The starting design is a 121-residue nanobody modelled against a regulatory helix-turn-helix protein of the LysR family from Alphaproteobacteria.

Target sequence: MRDINIKAIEYFESVARLGSVTKSAEELGVSPSAVSQQIRHLETQFGVKLFRREKRRLTLTQDGEILFQTAAQAFGALRNVRSAITRQRDLRNLIIRVSPSFGVRWLGPRIAGFLADNAEWNIRIDARAGKTVA

Starting design: QVQLQESGGGLVQAGGSLRLSCTYSGQGGIIRSVGWFRQAPGKERETVATIRFATDSTQYADAVKGRFTISRDNAKDTVYLEMNSLKPEDTAVYYCASFTYSNRSGEFDNWGQGTQVTVSS

In silico complex, binder last:
């Protein structure tokens, strides 16, 4: 584990998913040469090739596919946890369910005043009619 | 985006053979798999065969095992379906489709236009 370069694996995951060093550099906020260098470093560290170029197209090797399955799952899980933590701790969420006329005419303007002083709240007015035809 | 084009369909007598070609092009995510699918009139589209690019491993529908062979030629950017011992039941529009590593839906995400295969009795 201490031998694993997490940054290089993140770059690898992005290239494998997007199919383009240029697009991955944009996603990661780095230069294309930085992405290529980290992937070469990762391949040297593992002692295997993770990509192969077939004519003008990138393909994963079998080793590359093994790494991608794990990397995509791991980074996906970390992104989900960050969103859950950020959403729960940094936002106050309130859903107010009202009649349409009350929501539009009376409550909406007053919520705007509340939010001007309490910007950490995320308030949504649900003004559904409450009945369906049929 | 990966673009796919089928060719090689036609009319053939029962017991005959055809080879379909699926040429892929364009930029997009890295291809994980290409598959051949078919849809007969009044029936749902069904999987015929798939090939995984990382390993060249293949899978076949039971109805075509031993008769059909999927393969690829990466120098030509082409996936083939060799169809032998054709039966009237194989009559359908055949489609190729790709599945890339960027795909999150679990479904094949780029489809060709289809090529007609008709097997006369």
């Amino acid at each position: 584990m201490r031998d694993i370069n997490i940054k290089a694996i993140e770059y690898f995951e992005s290239v494998a998913r997007l199919g383009s060093v240029t697009k991955s550099a944009e996603e990661l906020g780095v230069s294309p040469s930085a992405v290529s260098q980290q992937i070469r470093h990762l391949e040297t560290q593992f002692g295997v090739k993770l990509f192969r170029r077939e004519k003008r197209r990138l393909t994963l090797t079998q080793d590359g596919e093994i790494l991608f399955q794990t990397a995509a799952q791991a980074f996906g899980a970390l992104r989900n946890v960050r969103s859950a933590i950020t959403r729960q701790r940094d936002l106050r969420n309130l859903i107010i369910r009202v009649s349409p006329s009350f929501g539009v005419r009376w409550l909406g303007p007053r919520i705007a005043g509340f939010l001007a002083d309490n910007a950490e709240w995320n308030i949504r007015i649900d003004a559904r009619a409450g009945k369906t035809v049929a | 985006q990966v673009q796919l084009q089928e060719s090689g369909g036609g009319l053939v007598q029962a017991g005959g053979s055809l080879r379909l070609s699926c040429t892929y092009s364009g930029q997009g995510g890295i291809i994980r798999s290409v598959g051949w699918f078919r849809q007969a009139p009044g029936k749902e589209r069904e999987t015929v065969a798939t090939i995984r690019f990382a390993t060249d491993s293949t899978q076949y529908a039971d109805a075509v095992k031993g008769r059909f062979t999927i393969s690829r030629d990466n120098a030509k950017d082409t996936v083939y379906l060799e169809m032998n011992s054709l039966k009237p039941e194989d009559t359908a529009v055949y489609y190729c489709a790709s599945f890339t590593y960027s795909n999150r839906s679990g479904e094949f995400d780029n489809w060709g236009q289809g090529t007609q295969v008709t097997v006369s009795s």

All structures and binding outcomes here are computed, with none measured. Numbering is sequential along each chain, not by an antibody scheme.

In CDR1, I30 sits among target A16, G19, F51, L58 and T59, while binder Y24, I31 and the G26 backbone meet target R57. In CDR2, binder R52 forms a salt bridge with target E65, and the F53 backbone hydrogen-bonds to target R52. In CDR3, Y101 lies against target L60 and F68 and hydrogen-bonds to E65. Framework R72 and D77 pair with target E54 and K55, respectively. Each trial modifies the best binder so far, called the reference.

## Trial 1

With I31L+F53Y+Y101F, predicted binding goes down. F101 keeps its nonpolar contacts but lacks the hydroxyl that bonded to target E65, and L31 loses target R57. The pose shifts, and new contacts, including Y53 against target T59, apparently do not compensate. No single replacement can be blamed.

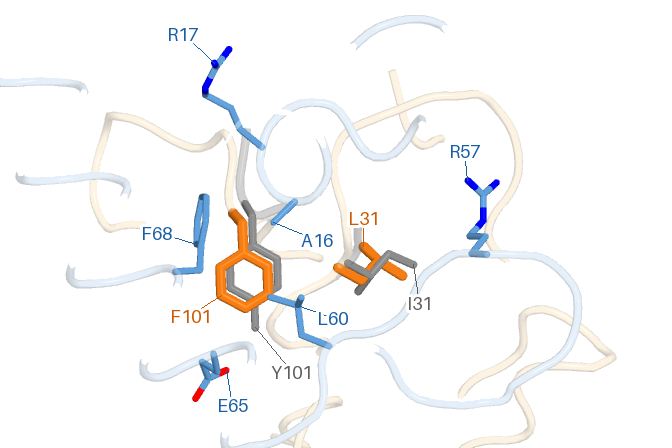
Y101F and I31L, with old side chains gray, new ones orange, and target residues including R57, L60, E65 and F68 blue. Throughout, dashed lines are the polar contacts of just the one model drawn; the discussion ignores those that don't recur across predictions.

## Trial 2

The G29E+I31Q variant is expected to show weaker binding than the reference. E29 only grazes target R17 and L18, making no salt bridge, and polar Q31 gives up the contact with target R57. That loss may matter, although binder D77 now pairs with R57.

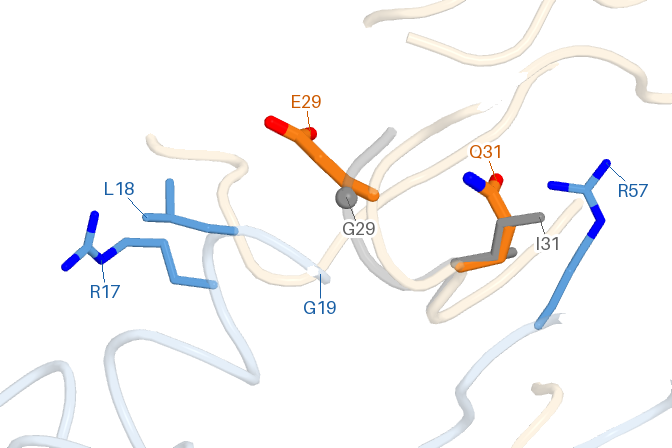
G29E and I31Q beside target R17, L18, G19 and R57.

## Trial 3

Modelled binding strength for I31V seems far lower than for the reference. I31 rests against target R57, whereas the valine variant cannot be placed reliably. Valine is just one carbon smaller, suggesting that exact side-chain shape matters here, for the contact or for the loop.

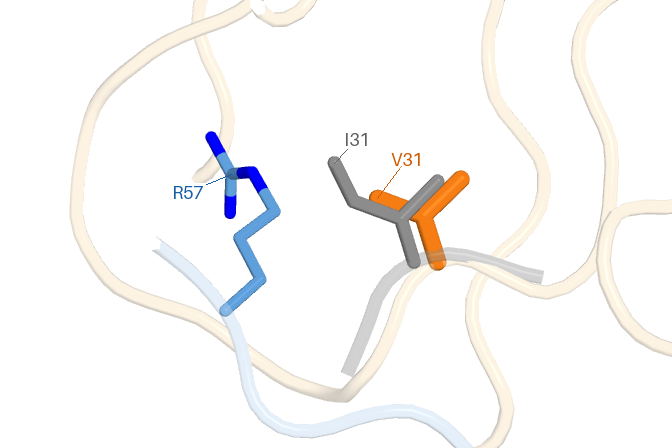
I31V beside target R57.

## Trial 4

Versus the reference, A54D+T55H+R104W is predicted to be much the weaker binder. No dependable pose emerges. A54 touched target E65, so aspartate could be repelled there. Histidine at the target Q62 contact or tryptophan near target R17 might also crowd the interface, even though removing R104 eliminates a like-charge pairing.

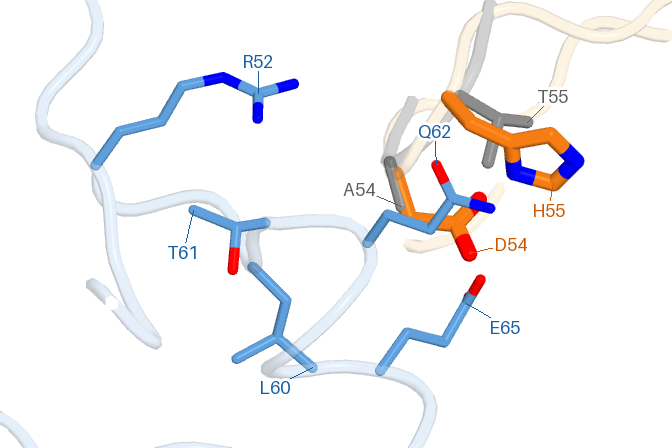
A54D and T55H laid onto the earlier pose, near target L60, Q62 and E65.

## Trial 5

With S102W, computed binding drops sharply. The small serine fits against target R17, and with tryptophan the complex has no convincing arrangement. There is probably too little room for an indole ring.

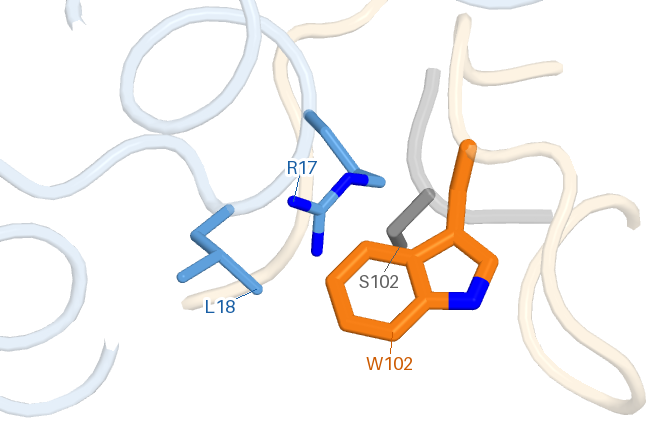
S102W beside target R17 and L18.

## Trial 6

The R32K+Y101W+S102F variant is expected to bind far more weakly than the reference. Its placement is unresolved. R32 only brushed target E65, so likelier causes are the larger ring at 101, where tyrosine fitted target L60, E65 and F68, or bulk at 102 again.

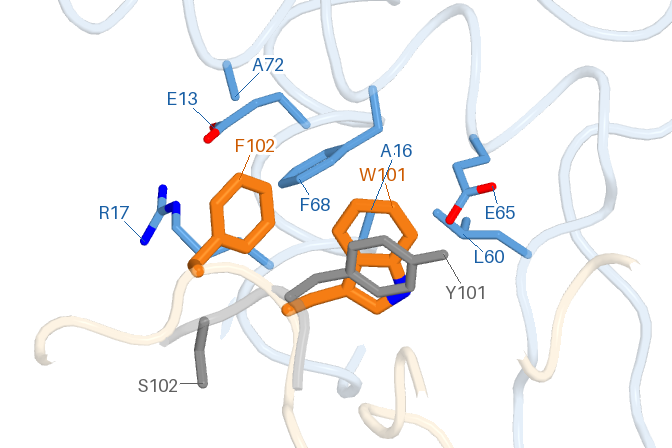
Y101W and S102F laid onto the earlier pose, near target R17, L60, E65 and F68.

## Trial 7

Predicted binding strength for G26N+F53L is far lower than for the reference. Both original residues hydrogen-bond through their backbones, G26 to target R57 and F53 to target R52. The variant finds no reliable pose, perhaps because the new side chains alter the loop shapes that present those backbones.

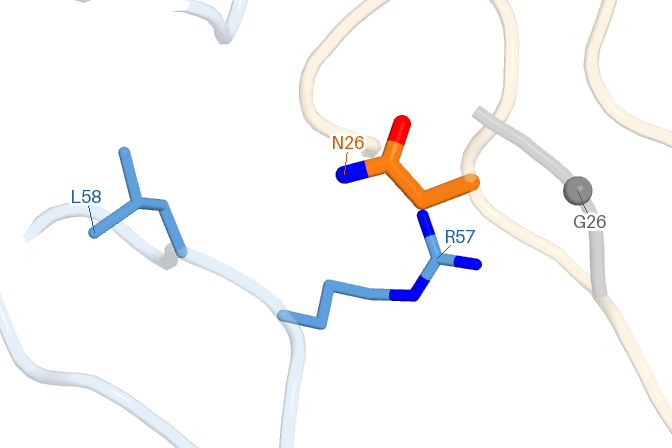
G26N laid onto the earlier pose, near target R57 and L58.

## Trial 8

Versus the reference, G26I+I30L is modelled as the weaker binder. I26 trades the backbone hydrogen bond to target R57 for packing, and binder Y24 and I31 lose that arginine. L30 no longer reaches target F51 or T59, suggesting that isoleucine's branching fits better. A new backbone bond from G29 to target L18 and a salt bridge from D77 to target R57 appear insufficient.

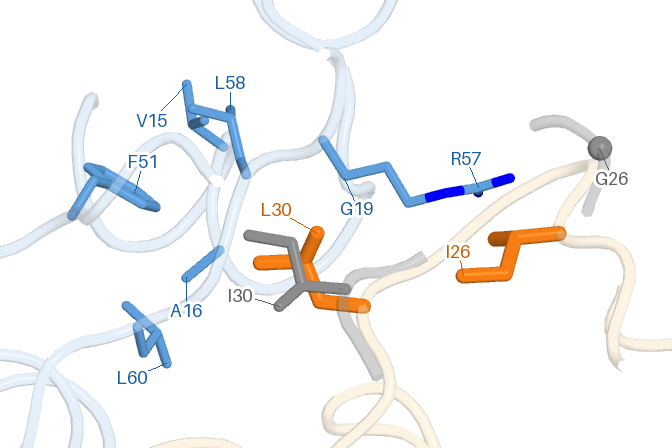
I30L and G26I among target A16, G19, F51, R57 and L58.

## Trial 9

With R52H, predicted binding goes up. Histidine replaces the salt bridge to target E65 with a hydrogen bond, and binder I30 and A54 both gain contact with target L60. The shorter side chain may let the loops settle closer to this nonpolar surface. R52H is carried forward.

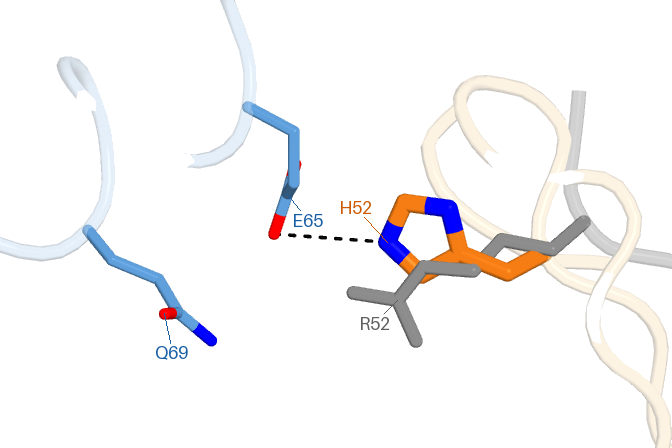
R52H beside target E65 and Q69.

## Trial 10

The T55S+F99G variant is expected to show stronger binding than the reference. Serine keeps threonine's contact with target Q62, and position 99 has no lasting target contact either way. H52 loses its packing against target E65, and A54 loses target L60, so the contacts do not explain the gain. Both replacements enter the reference.

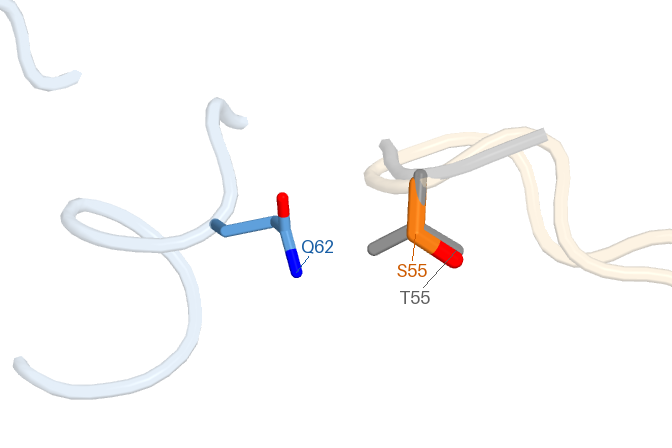
T55S beside target Q62, with the old binder laid onto the new pose.

## Trial 11

Computed binding strength for S105D seems about level with the reference. Serine only skims target A134, and aspartate finds no steady partner, so little changes at the interface. The replacement is not kept.

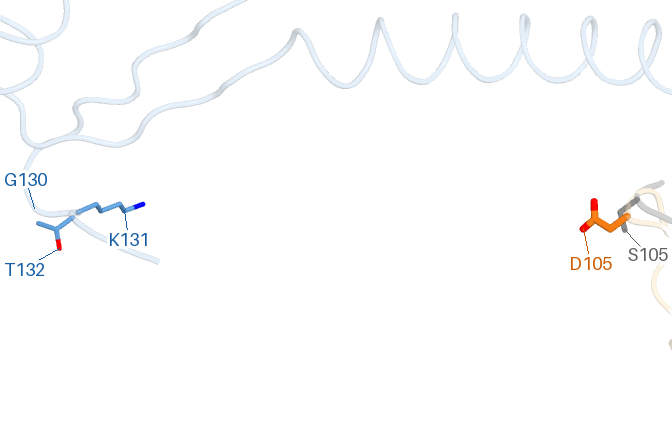
S105D near target G130, K131 and T132.

## Trial 12

Versus the reference, D56G is predicted to be the weaker binder. Neither residue engages the target consistently, leaving the decline unexplained by contacts. The reference stands.

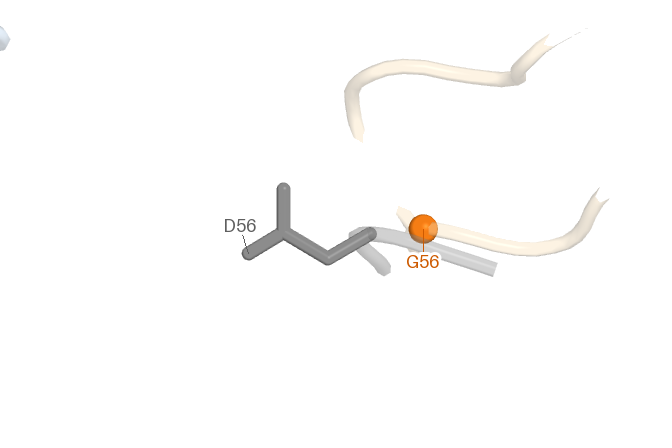
D56G, with no target residue close enough to be drawn.

## Trial 13

With S55T+D56G+S105D, modelled binding goes up. H52 again nestles against target E65, and A54 regains target L60. These gains may outweigh looser contacts from T55 to target Q62 and from S102 to target R17, and the like charge of D105 near target E65. Since D56G alone was unfavorable and S105D alone neutral, the effects seem to depend on context. All three replacements are carried forward, restoring the original T55.

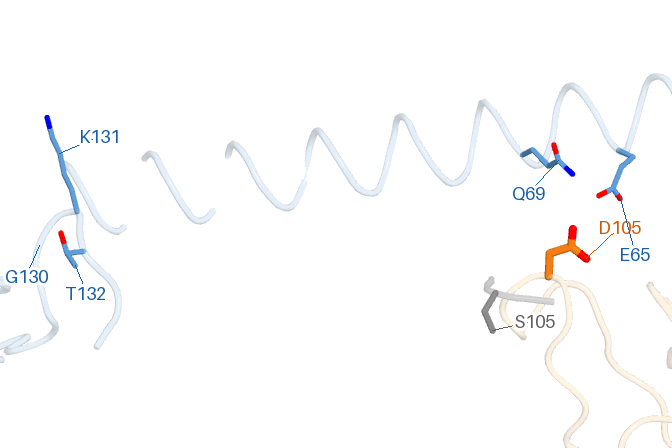
S105D near target E65, Q69 and K131.

## Trial 14

The I31R+F53H variant is expected to show far weaker binding than the reference. It has no trustworthy pose. I31 makes no steady target contact in this reference, but arginine could disturb CDR1 or be repelled by target R57. H53 might also unsettle the backbone bond to target R52.

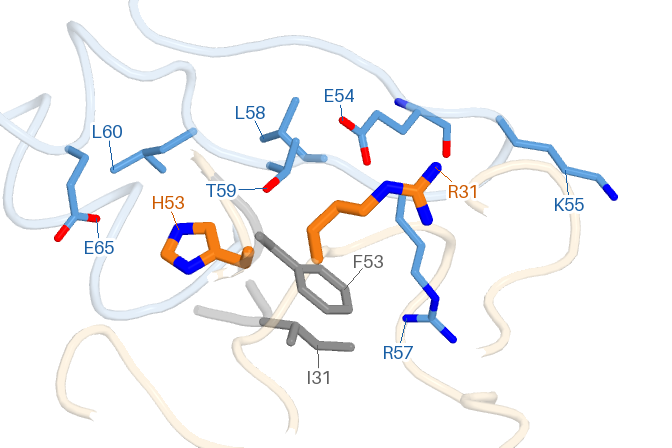
F53H and I31R laid onto the earlier pose, near target E54, R57 and T59.

## Trial 15

Predicted binding strength for S102A is roughly level with the reference. Both residues make only glancing contact with target R17, suggesting that small size matters more than the hydroxyl. S102 stays.

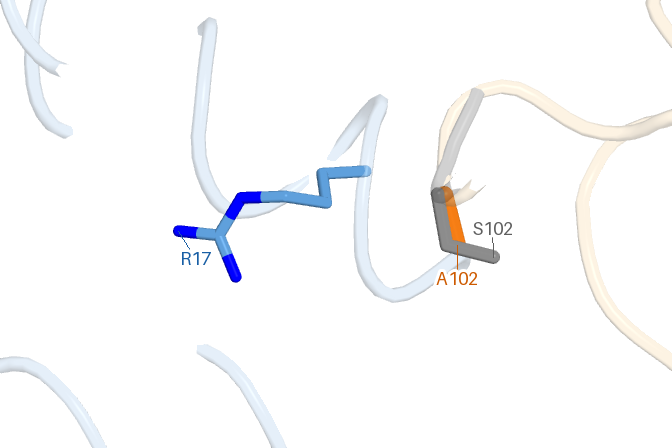
S102A beside target R17.

## Trial 16

Versus the reference, Y101R+D105Q is computed to be much the weaker binder. Glutamine removes a negative charge near target E65, and arginine could in principle pair with that glutamate, yet no credible complex results. Losing the tyrosine ring against target A16, L60 and F68 is a plausible cause, though not an isolated one.

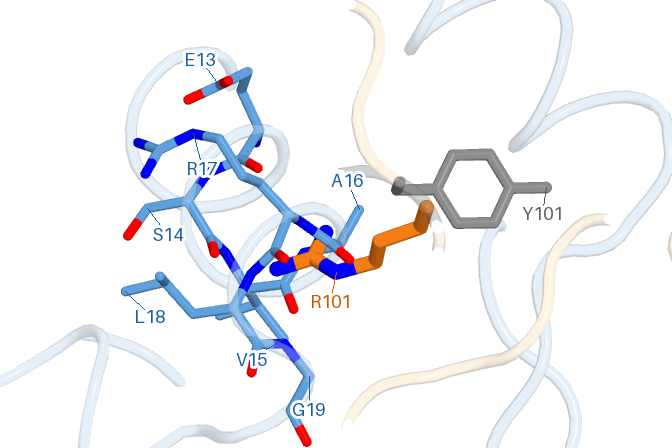
Y101R laid onto the earlier pose, near target E13, A16 and R17.

## Trial 17

With G29A+I30F, predicted binding falls steeply. The binder can no longer be positioned with confidence. Phenylalanine may be too large for the site I30 fills among target A16, F51, L58 and L60, and alanine may restrict the loop where G29 passed target L18 and G19. Neither replacement is kept.

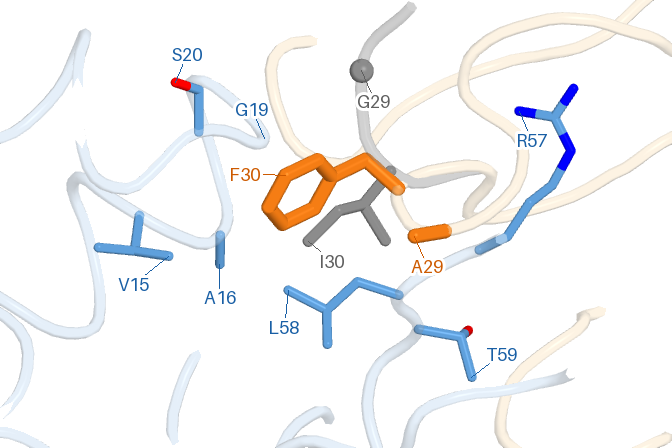
I30F and G29A laid onto the earlier pose, near target A16, G19, L58 and T59.

## The final design

The best design comes from trial 13 and differs from the start by R52H+D56G+F99G+S105D. Its predicted binding is far stronger than the starting design's, and its interface is modelled with moderate confidence.

Final sequence: QVQLQESGGGLVQAGGSLRLSCTYSGQGGIIRSVGWFRQAPGKERETVATIHFATGSTQYADAVKGRFTISRDNAKDTVYLEMNSLKPEDTAVYYCASGTYSNRDGEFDNWGQGTQVTVSS

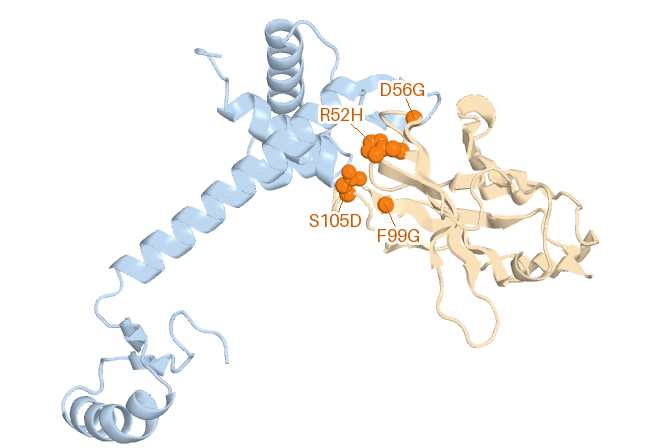
The whole final complex, with the target pale blue, the binder pale orange, and side chains that differ from the start as orange spheres.

## What the target wants

The predictions favor a binder that covers the nonpolar surface around target L60 and supplies polar partners for target E65. Isoleucine at binder position 30 and tyrosine at 101 make the broadest contacts, although both were replaced only alongside other residues. Histidine is preferred to arginine at binder position 52, a small A54 meets target L60 and E65, and in the final design R32 forms a salt bridge with target E65 and leans on F68. Backbone bonds from binder G26, F53 and A75 hold target R57, R52 and K55, respectively, while framework R72 pairs with target E54.

The models also favor isoleucine at binder position 31, despite its lack of a steady final contact, and serine or alanine at 102. F99G, D56G and S105D are supported only in combination. The clearest things to avoid are valine at 31 and a bulky ring at 102. Combined replacements also argue against changing G26, G29, I30, F53 or Y101, or placing an acid at binder position 54 beside target E65.